# Fitting a helical minibinder to an exposed β-sheet

An exposed β-sheet poses a mixed chemical problem. Its hydrophobic side chains can be covered by a partner, but among them lie charges, amides and backbone groups that give up water when buried and need something in return. The site here, on a glyoxalase/fosfomycin resistance/dioxygenase domain-containing protein from Eubacteriales, had all of these, along with an aromatic loop.

Target sequence: MKSIIPNISVENCRDALEFYKSVFGGEIKMVKTADNSDMFKGHEGKIMHSELHIAPNCIMYFTDLFGERAQHTNVQLVLELDSREQIEKVYAELSKEDAIIIFELQKTFWGAHHAVLKDKYAVTWGLNYTEMG

Starting binder, 73 residues: QTLRGLRREFARRYEQLGIPEGRAYAERIYERFRARYADLDPDSEEIVALFEAGMSTVLSVAVRAEEERRRRQ

Here is the predicted structure of the unmutated complex.
């Protein structure tokens, strides 16, 4: 095994990809779109594959939905963040608009800053930052 | 499964796993969620699933942090 990479499928993936780049930083790579062939009728221009490279070991894939709407899964992503400033920024950006906050960003009894929310693209995030001193 | 059922189940789980004031802590998370989203259907399949996922995530991270603390002592 070399790595684990989440593949995140959302509506309006082109807009979502730019949003997540603005939130997490990094570079957008390997964007492949559906062409106008009969194979992709009804899905022309949708993103079949794209990558957000935040750091060497922090890569996420993003795709459009091709048919069925996204469903709830038994998988939640927890982001371990590098600083209080970073978790505060990420929380503020992800919590905009129609986000649903399950656990507001707060310092917890176990010494971490933590939050849990579903963002406007229906992606559920756990956010964690443990102060190291 | 309903949101009220999840409230009761997670209050028990938080207490059993040794979270400080665990029952009250879990109840507070529920009450803040309900107050913020009073206009949402509390028993919609989507809302119930989302709350369950969120409470499980908080609990998992809390349990991990407590285990790490024990190992350092």
């Amino acid at each position: 095994m070399k790595s684990i990479i989440p593949n995140i499928s959302v509506e309006n993936c082109r807009d979502a990809l730019e949003f997540y780049k603005s939130v997490f930083g990094g570079e957008i790579k390997m964007v492949k779109t559906a062409d106008n062939s009969d194979m992709f009728k009804g899905h022309e221009g949708k993103i079949m594959h794209s990558e957000l490279h935040i750091a060497p070991n922090c890569i996420m894939y993003f795709t459009d939905l091709f048919g069925e709407r996204a469903q709830h899964t038994n998988v939640q992503l927890v982001l371990e963040l590098d600083s209080r400033e970073q978790i505060e920024k990420v929380y503020a950006e992800l919590s905009k608009e129609d986000a649903i906050i399950i656990f507001e960003l707060q310092k917890t009894f176990w010494g971490a800053h933590h939050a849990v929310l579903k963002d406007k693209y229906a992606v559920t995030w756990g956010l964690n930052y443990t102060e190291m001193g | 499964q309903t949101l009220r059922g999840l409230r009761r189940e997670f209050a028990r789980r938080y207490e059993q796993l040794g979270i400080p004031e665990g029952r009250a802590y879990a109840e507070r998370i529920y009450e803040r969620f309900r107050a913020r989203y009073a206009d949402l259907d509390p028993d919609s399949e989507e809302i119930v699933a989302l709350f369950e996922a969120g409470m499980s995530t908080v609990l998992s991270v809390a349990v991990r942090a407590e285990e790490e603390r024990r190992r350092r002592q």

All structures and effects on binding described here were predicted by computer, with no experimental measurements behind them.

At the start, the binder's helix 2 and the following loop lay along target residues I100 to E104, with the beginning of the helix reaching target F109. Helix 3 crossed the sheet from target K118, past V116 and H114, to the loop residue W110. Each mutant was made from the best design so far and compared with it.

## Helix 2 and the target's I100–E104 stretch

F33M was predicted to impair binding. In helix 2, the binder's F33 had rested against target I100 and I102, whereas methionine reached only I102. Binder Y37 also lost its hydrogen bond to the backbone of target A99, and binder P20 left target F109. Methionine is hydrophobic, but its narrow, flexible chain was probably a poorer cover for the isoleucines than a broad ring. Phenylalanine stayed.

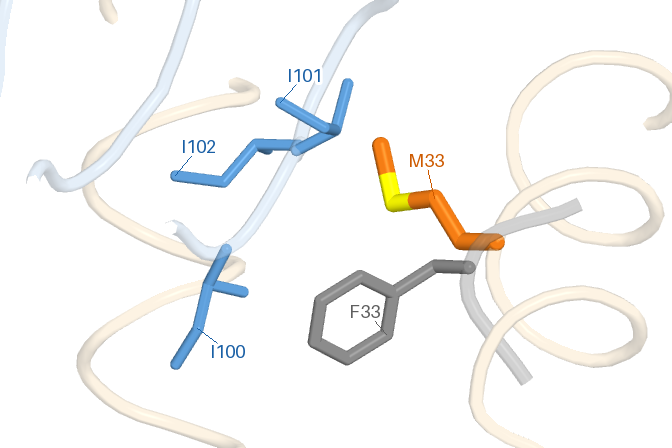
F33M beside target I100, I101 and I102, with the old side chain in gray, the new one in orange and the target's residues in blue. Only one of the repeated predictions is pictured each time, with dashes for its possible hydrogen bonds; only those that persist from model to model count as bonds in the text.

With R36W, one turn further along, the modelled interaction got much weaker. The binder's arginine had done double duty, lying against target I101 and forming a salt bridge with target E104. Tryptophan kept the I101 contact but had no charge to offer the glutamate, and binder Y37 again lost its bond to target A99. The position seemed to need a long chain with a positive tip more than extra hydrophobic area, and R36 was retained.

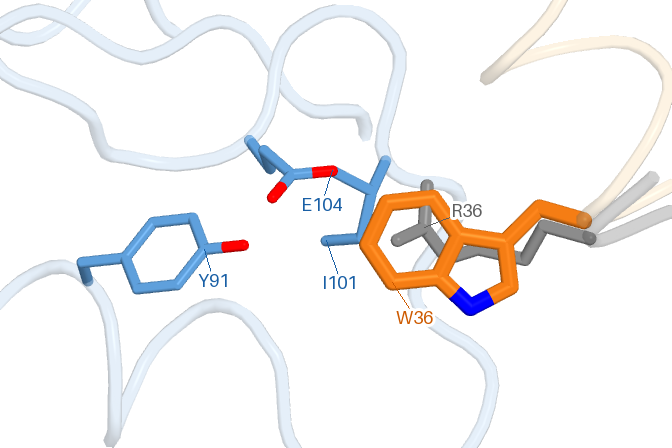
R36W with target Y91, I101 and E104.

## Helix 3 near target K118 and F103

E46L ranked lower than the starting design. Near the beginning of helix 3, binder E46 had formed a salt bridge with target K118. Leucine gave that up and touched target Q71 instead. A nonpolar contact with a polar glutamine was apparently a poor trade for the charge pair, so the change was dropped.

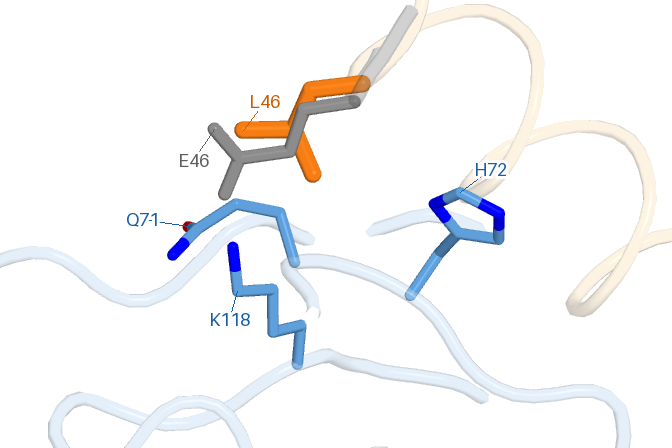
E46L and target residues Q71, H72 and K118.

V58Y, in the middle of helix 3, was predicted to impair binding. The binder's valine had touched target F103, and tyrosine extended this to W110 and H114. But binder Y25 lost its contacts with target F103 and F109 and met Q106 instead, while binder F51 gained target I102. The large ring may have crowded Y25 out of its place, a reminder that one residue can touch more of the target at its neighbor's expense. Valine was kept.

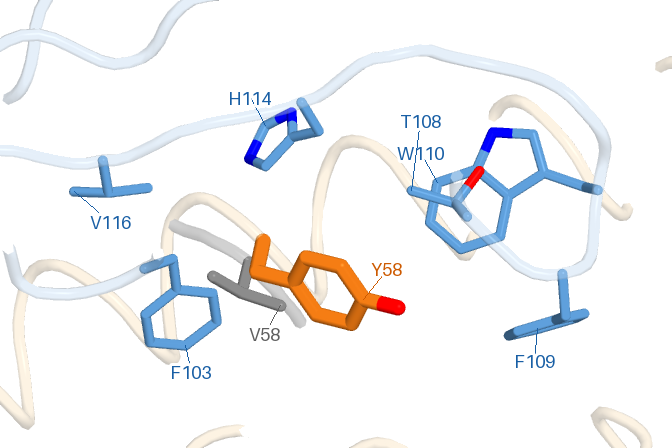
V58Y among target F103, T108, F109, W110, H114 and V116.

## Helix 2 opposite target I102

I29N left the modelled interaction about as strong as before. Like the isoleucine, the binder's new asparagine lay against target F103, and it added a hydrogen bond to the backbone of target I102. Elsewhere, binder E21 replaced P20 at target F109, binder Y25 gained target Q106 and T108, and binder R36 fitted less closely against target E104. The new bond may only have repaid the cost of taking an amide out of water. The starting design remained the best so far.

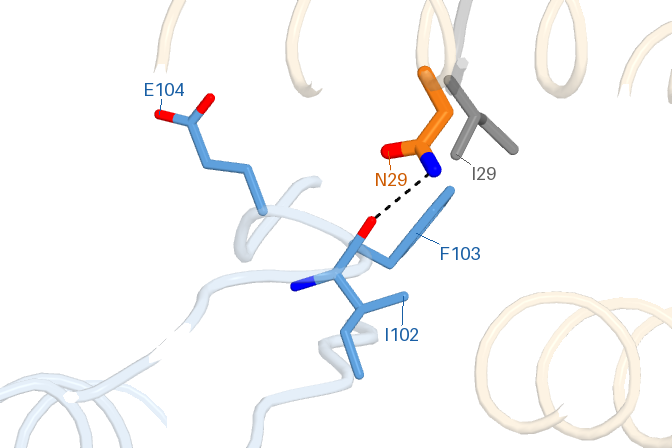
I29N alongside target I102, F103 and E104.

F33E ranked far lower. Where the binder's phenylalanine had covered target I100 and I102, there were no new contacts to interpret, because the mutant could not be placed reliably on the target. A likely cause is that a carboxylate would shed water beside the isoleucines without finding a positive partner. The change was discarded.

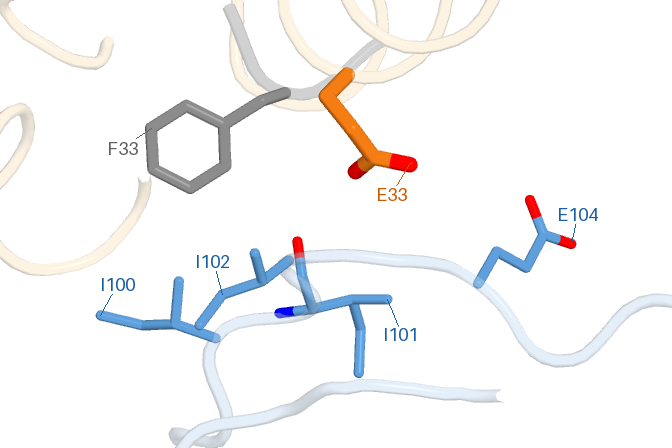
F33E with target I100, I101, I102 and E104.

F33S was predicted to impair binding severely. The binder's serine only grazed target I102 and missed I100. Binder F51 gained a contact with target I102, while binder P20 lost target F109. Taken together, the substitutions at 33 suggested a need for hydrophobic bulk: methionine supplied some and cost less, whereas the small polar and charged residues cost much more. F33 stayed.

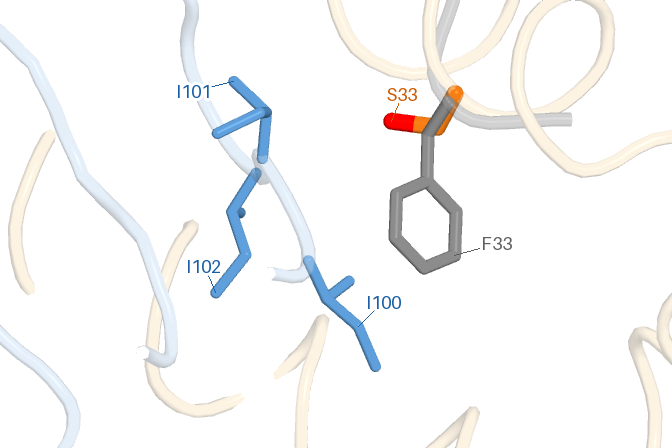
F33S next to target I100, I101 and I102.

## Helix 3 across the sheet

V61E was predicted to improve binding. In helix 3, the binder's valine had touched target W110 and H114. Glutamate kept those contacts and extended to target N128, with which it formed a hydrogen bond. At target F109, binder I19 and P20 gave way to E21, and binder Y25 gained both a bond to the F109 backbone and a contact with target T108.

The new carboxylate sat close to target E80, where like charges would be expected to repel. Apparently that cost was outweighed by a side chain long enough to lie along the rings and still reach the amide, perhaps helped by the rearrangement around Y25. This mutant became the best design so far.

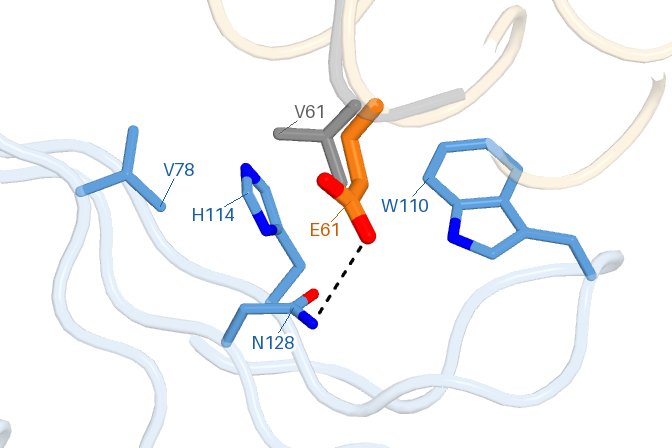
V61E surrounded by target V78, W110, H114 and N128.

Adding T57V, one turn earlier in helix 3, made the modelled interaction stronger. The binder's threonine had rested against target V116, and valine held that contact while adding target Q76. The two side chains have nearly the same shape, with a methyl in place of a hydroxyl. Since the threonine had shown no hydrogen bond to the target, the methyl probably made a better neighbor for V116 at little cost. The best design so far now carried V61E+T57V.

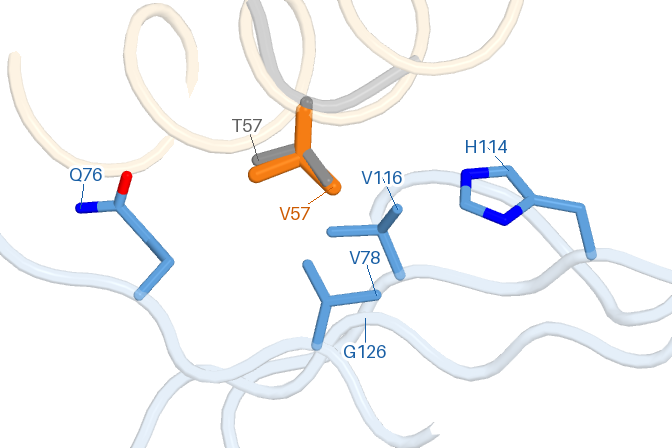
T57V with target Q76, V78, H114, V116 and G126.

R64K ranked about level with that design. Binder R64, further along helix 3, was by now forming a salt bridge with target E80, and lysine formed one too. Either positive group seemed adequate, and arginine was left in place.

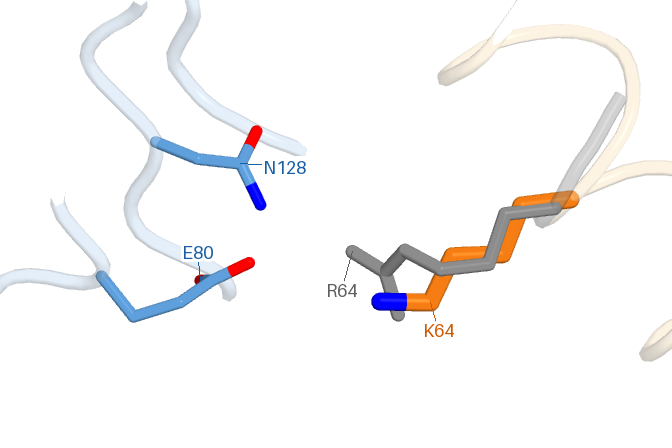
R64K near target E80 and N128.

## The binder's loop and the target's backbone

Y37L made the modelled interaction far weaker. From the loop after helix 2, the binder's tyrosine had lain against target I100 and hydrogen-bonded to the backbone of I101. Leucine made no lasting contact with the target, although binder R36 picked up a bond to the I101 backbone. The effects spread to the other end of the helix, where binder Y25 lost target T108 and its bond to F109, and binder I19 and P20 replaced E21 at F109.

Shorter and without a hydroxyl, leucine presumably could not anchor the loop as tyrosine had. Y37 was retained.

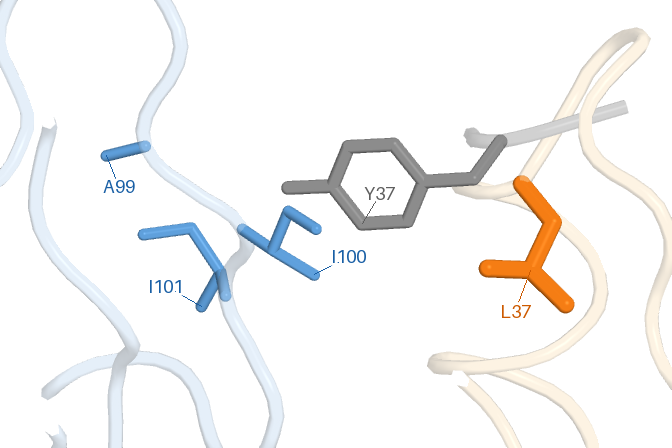
Y37L beside target A99, I100 and I101.

## Helix 3 beside target H114 and W110

V58T was predicted to improve binding. In the best design so far, binder V58 touched target F103, H114 and V116. Threonine gave up V116, kept the others and formed a hydrogen bond with H114. Binder F51 came to rest on target I100 and I102, while binder I29, F33 and A49 lost their contacts with target F103, I100 and H72, respectively.

Chemically, this was the reverse of T57V at the adjacent position. The likely difference was that here the hydroxyl had a partner, and unlike tyrosine, threonine supplied it without adding bulk. The change was carried forward, giving V61E+T57V+V58T.

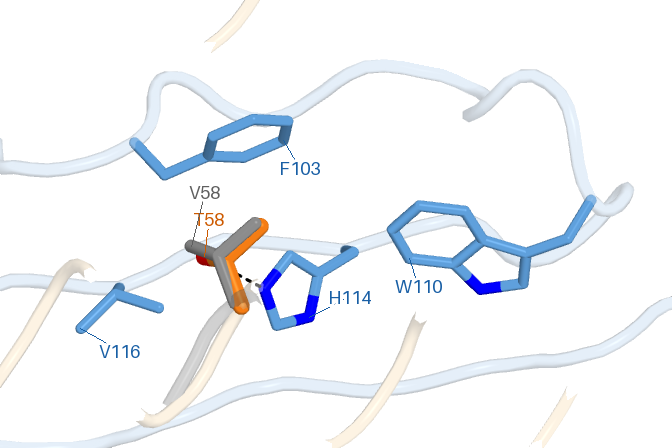
V58T among target F103, W110, H114 and V116.

A62S, one turn along, ranked far lower. The binder's alanine and the new serine both touched target W110, but the hydroxyl found no hydrogen bond on the target. Binder F51 lost target I100 and I102, while binder I19, I29 and F33 regained target F109, F103 and I100, respectively. An unpaired hydroxyl against the indole, along with serine's weaker preference for helices, may have contributed, though the contacts did not explain so large a drop. Alanine stayed.

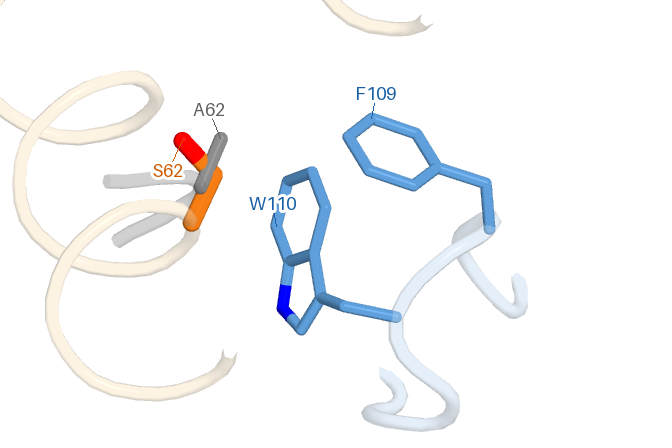
A62S with target F109 and W110.

## Around target I100

With L50A, the modelled interaction got weaker. From helix 3, binder L50 had spanned target I100, I102 and K118, whereas alanine reached only I100. Binder Y25 also lost target F103 and T108, binder I29 regained F103, and binder I19 and P20 displaced E21 at target F109. Trimming the leucine probably left a gap over the hydrophobic patch, and the change was not kept.

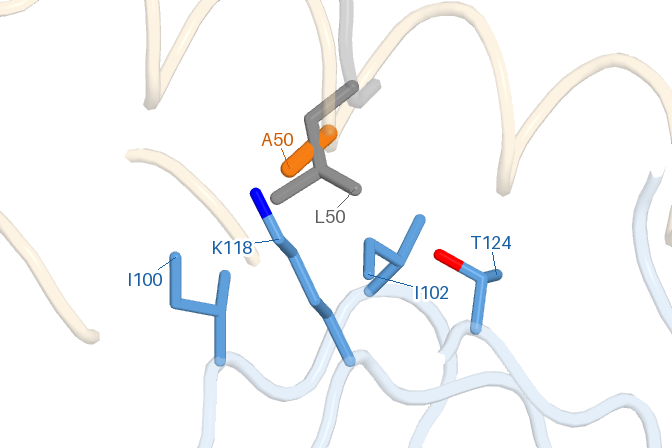
L50A facing target I100, I102, K118 and T124.

L40V was predicted to impair binding. This residue in the binder's loop had only brushed target I100, and valine lost even that, while binder I19 and I29 gained target F109 and F103. So marginal a contact hardly accounted for the result; leucine may also have helped to shape the loop. It was retained.

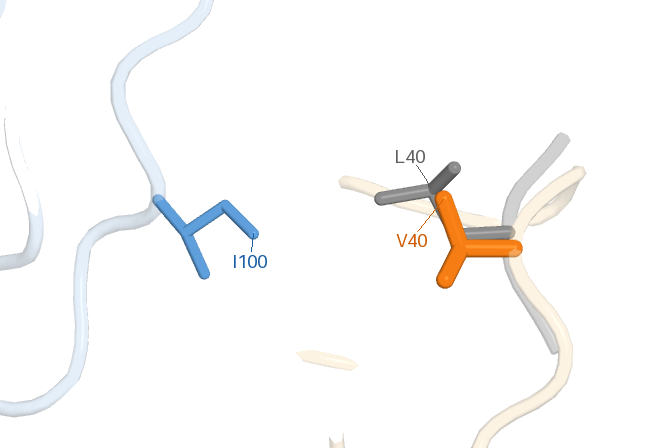
L40V and target I100.

## Helix 3 near target E80 and N128

R64K, now made with binder T58 present, again had no appreciable effect on predicted binding. This time the binder's lysine made only glancing contact with target E80, where arginine had formed a salt bridge. That particular bridge therefore seemed to matter little, at least while a positive charge remained nearby. R64 stayed.

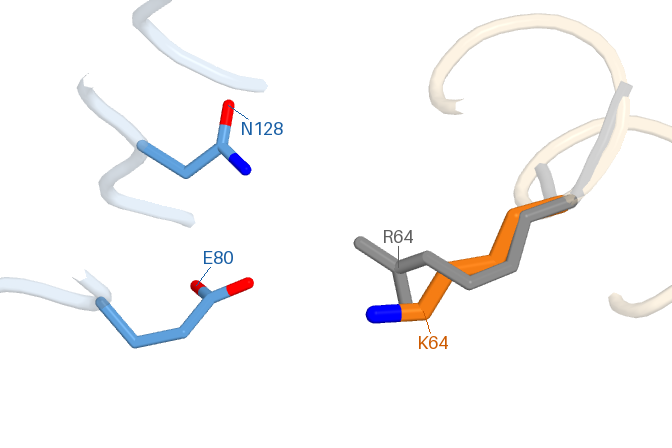
R64K with target E80 and N128.

E61S ranked far lower than the best design so far. The binder's serine hydrogen-bonded to target W110 and N128 and removed the like-charge pairing with target E80. However, it lacked glutamate's close fit against H114 and N128, lying only against W110. Binder F51 also lost target I100 and I102, as binder I19, I29 and F33 regained their earlier partners.

Valine had offered nonpolar contact without the bond to N128, and serine offered the bond with little surface. Glutamate's advantage probably lay in providing both, and it was kept.

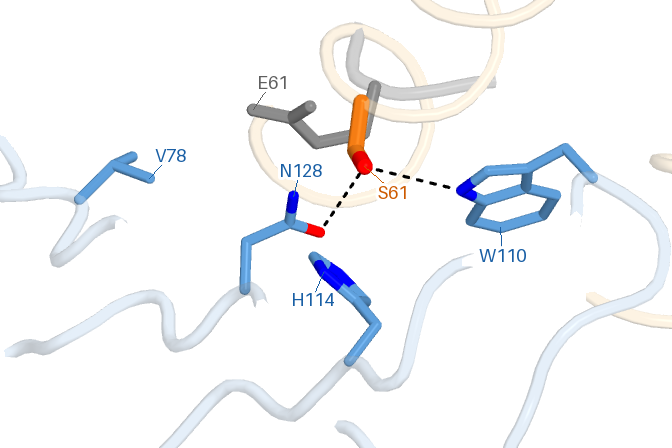
E61S among target V78, W110, H114 and N128.

## The whole interface

The best design overall was V61E+T57V+V58T. It ranked far higher than the starting binder, and its interface was predicted with confidence.

Final sequence: QTLRGLRREFARRYEQLGIPEGRAYAERIYERFRARYADLDPDSEEIVALFEAGMSVTLSEAVRAEEERRRRQ

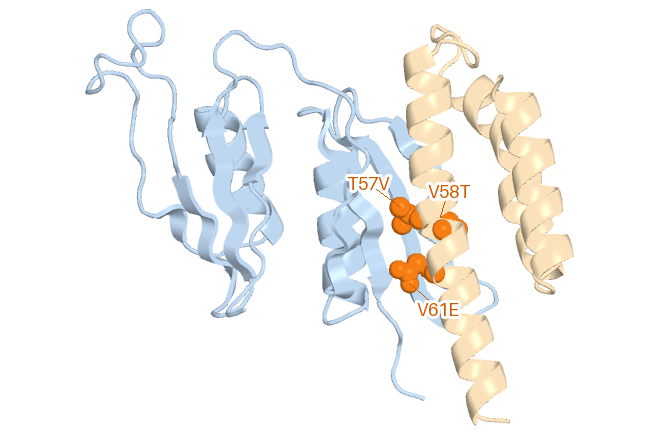
The final complex, with the target in pale blue, the binder in pale orange and the side chains that differ from the start as orange spheres.

## What this target wants from a binder

The predictions favored substantial hydrophobic side chains around target I100 and I102. Binder L50 and F51 covered that patch in the final model. Phenylalanine was also preferred at binder 33, although it was tested before V58T and was no longer a main contact at the end. In the binder's loop, leucine was favored at 40, and tyrosine at 37, where it bonded to the backbone of target A99 and I101.

Along helix 3, the favored pattern was valine at 57 against target V116, a compact hydroxyl-bearing residue at 58 for target H114, glutamate at 61 reaching past W110 to N128, and alanine at 62 against W110. Binder Y25 covered the neighboring target F103 and F109, though it was never changed itself. Among the charge pairs, the predictions favored keeping binder R36 opposite target E104 and binder E46 opposite target K118. Binder 64 tolerated lysine or arginine, and 29 tolerated asparagine.

The predictions argued against replacing the charges at binder 36 and 46 with hydrophobic groups, shortening 37, 40, 50 or 61, putting polar residues at 33 or 62, and placing a large ring at 58. Polar changes were favored where they added a hydrogen bond while preserving most of the existing fit.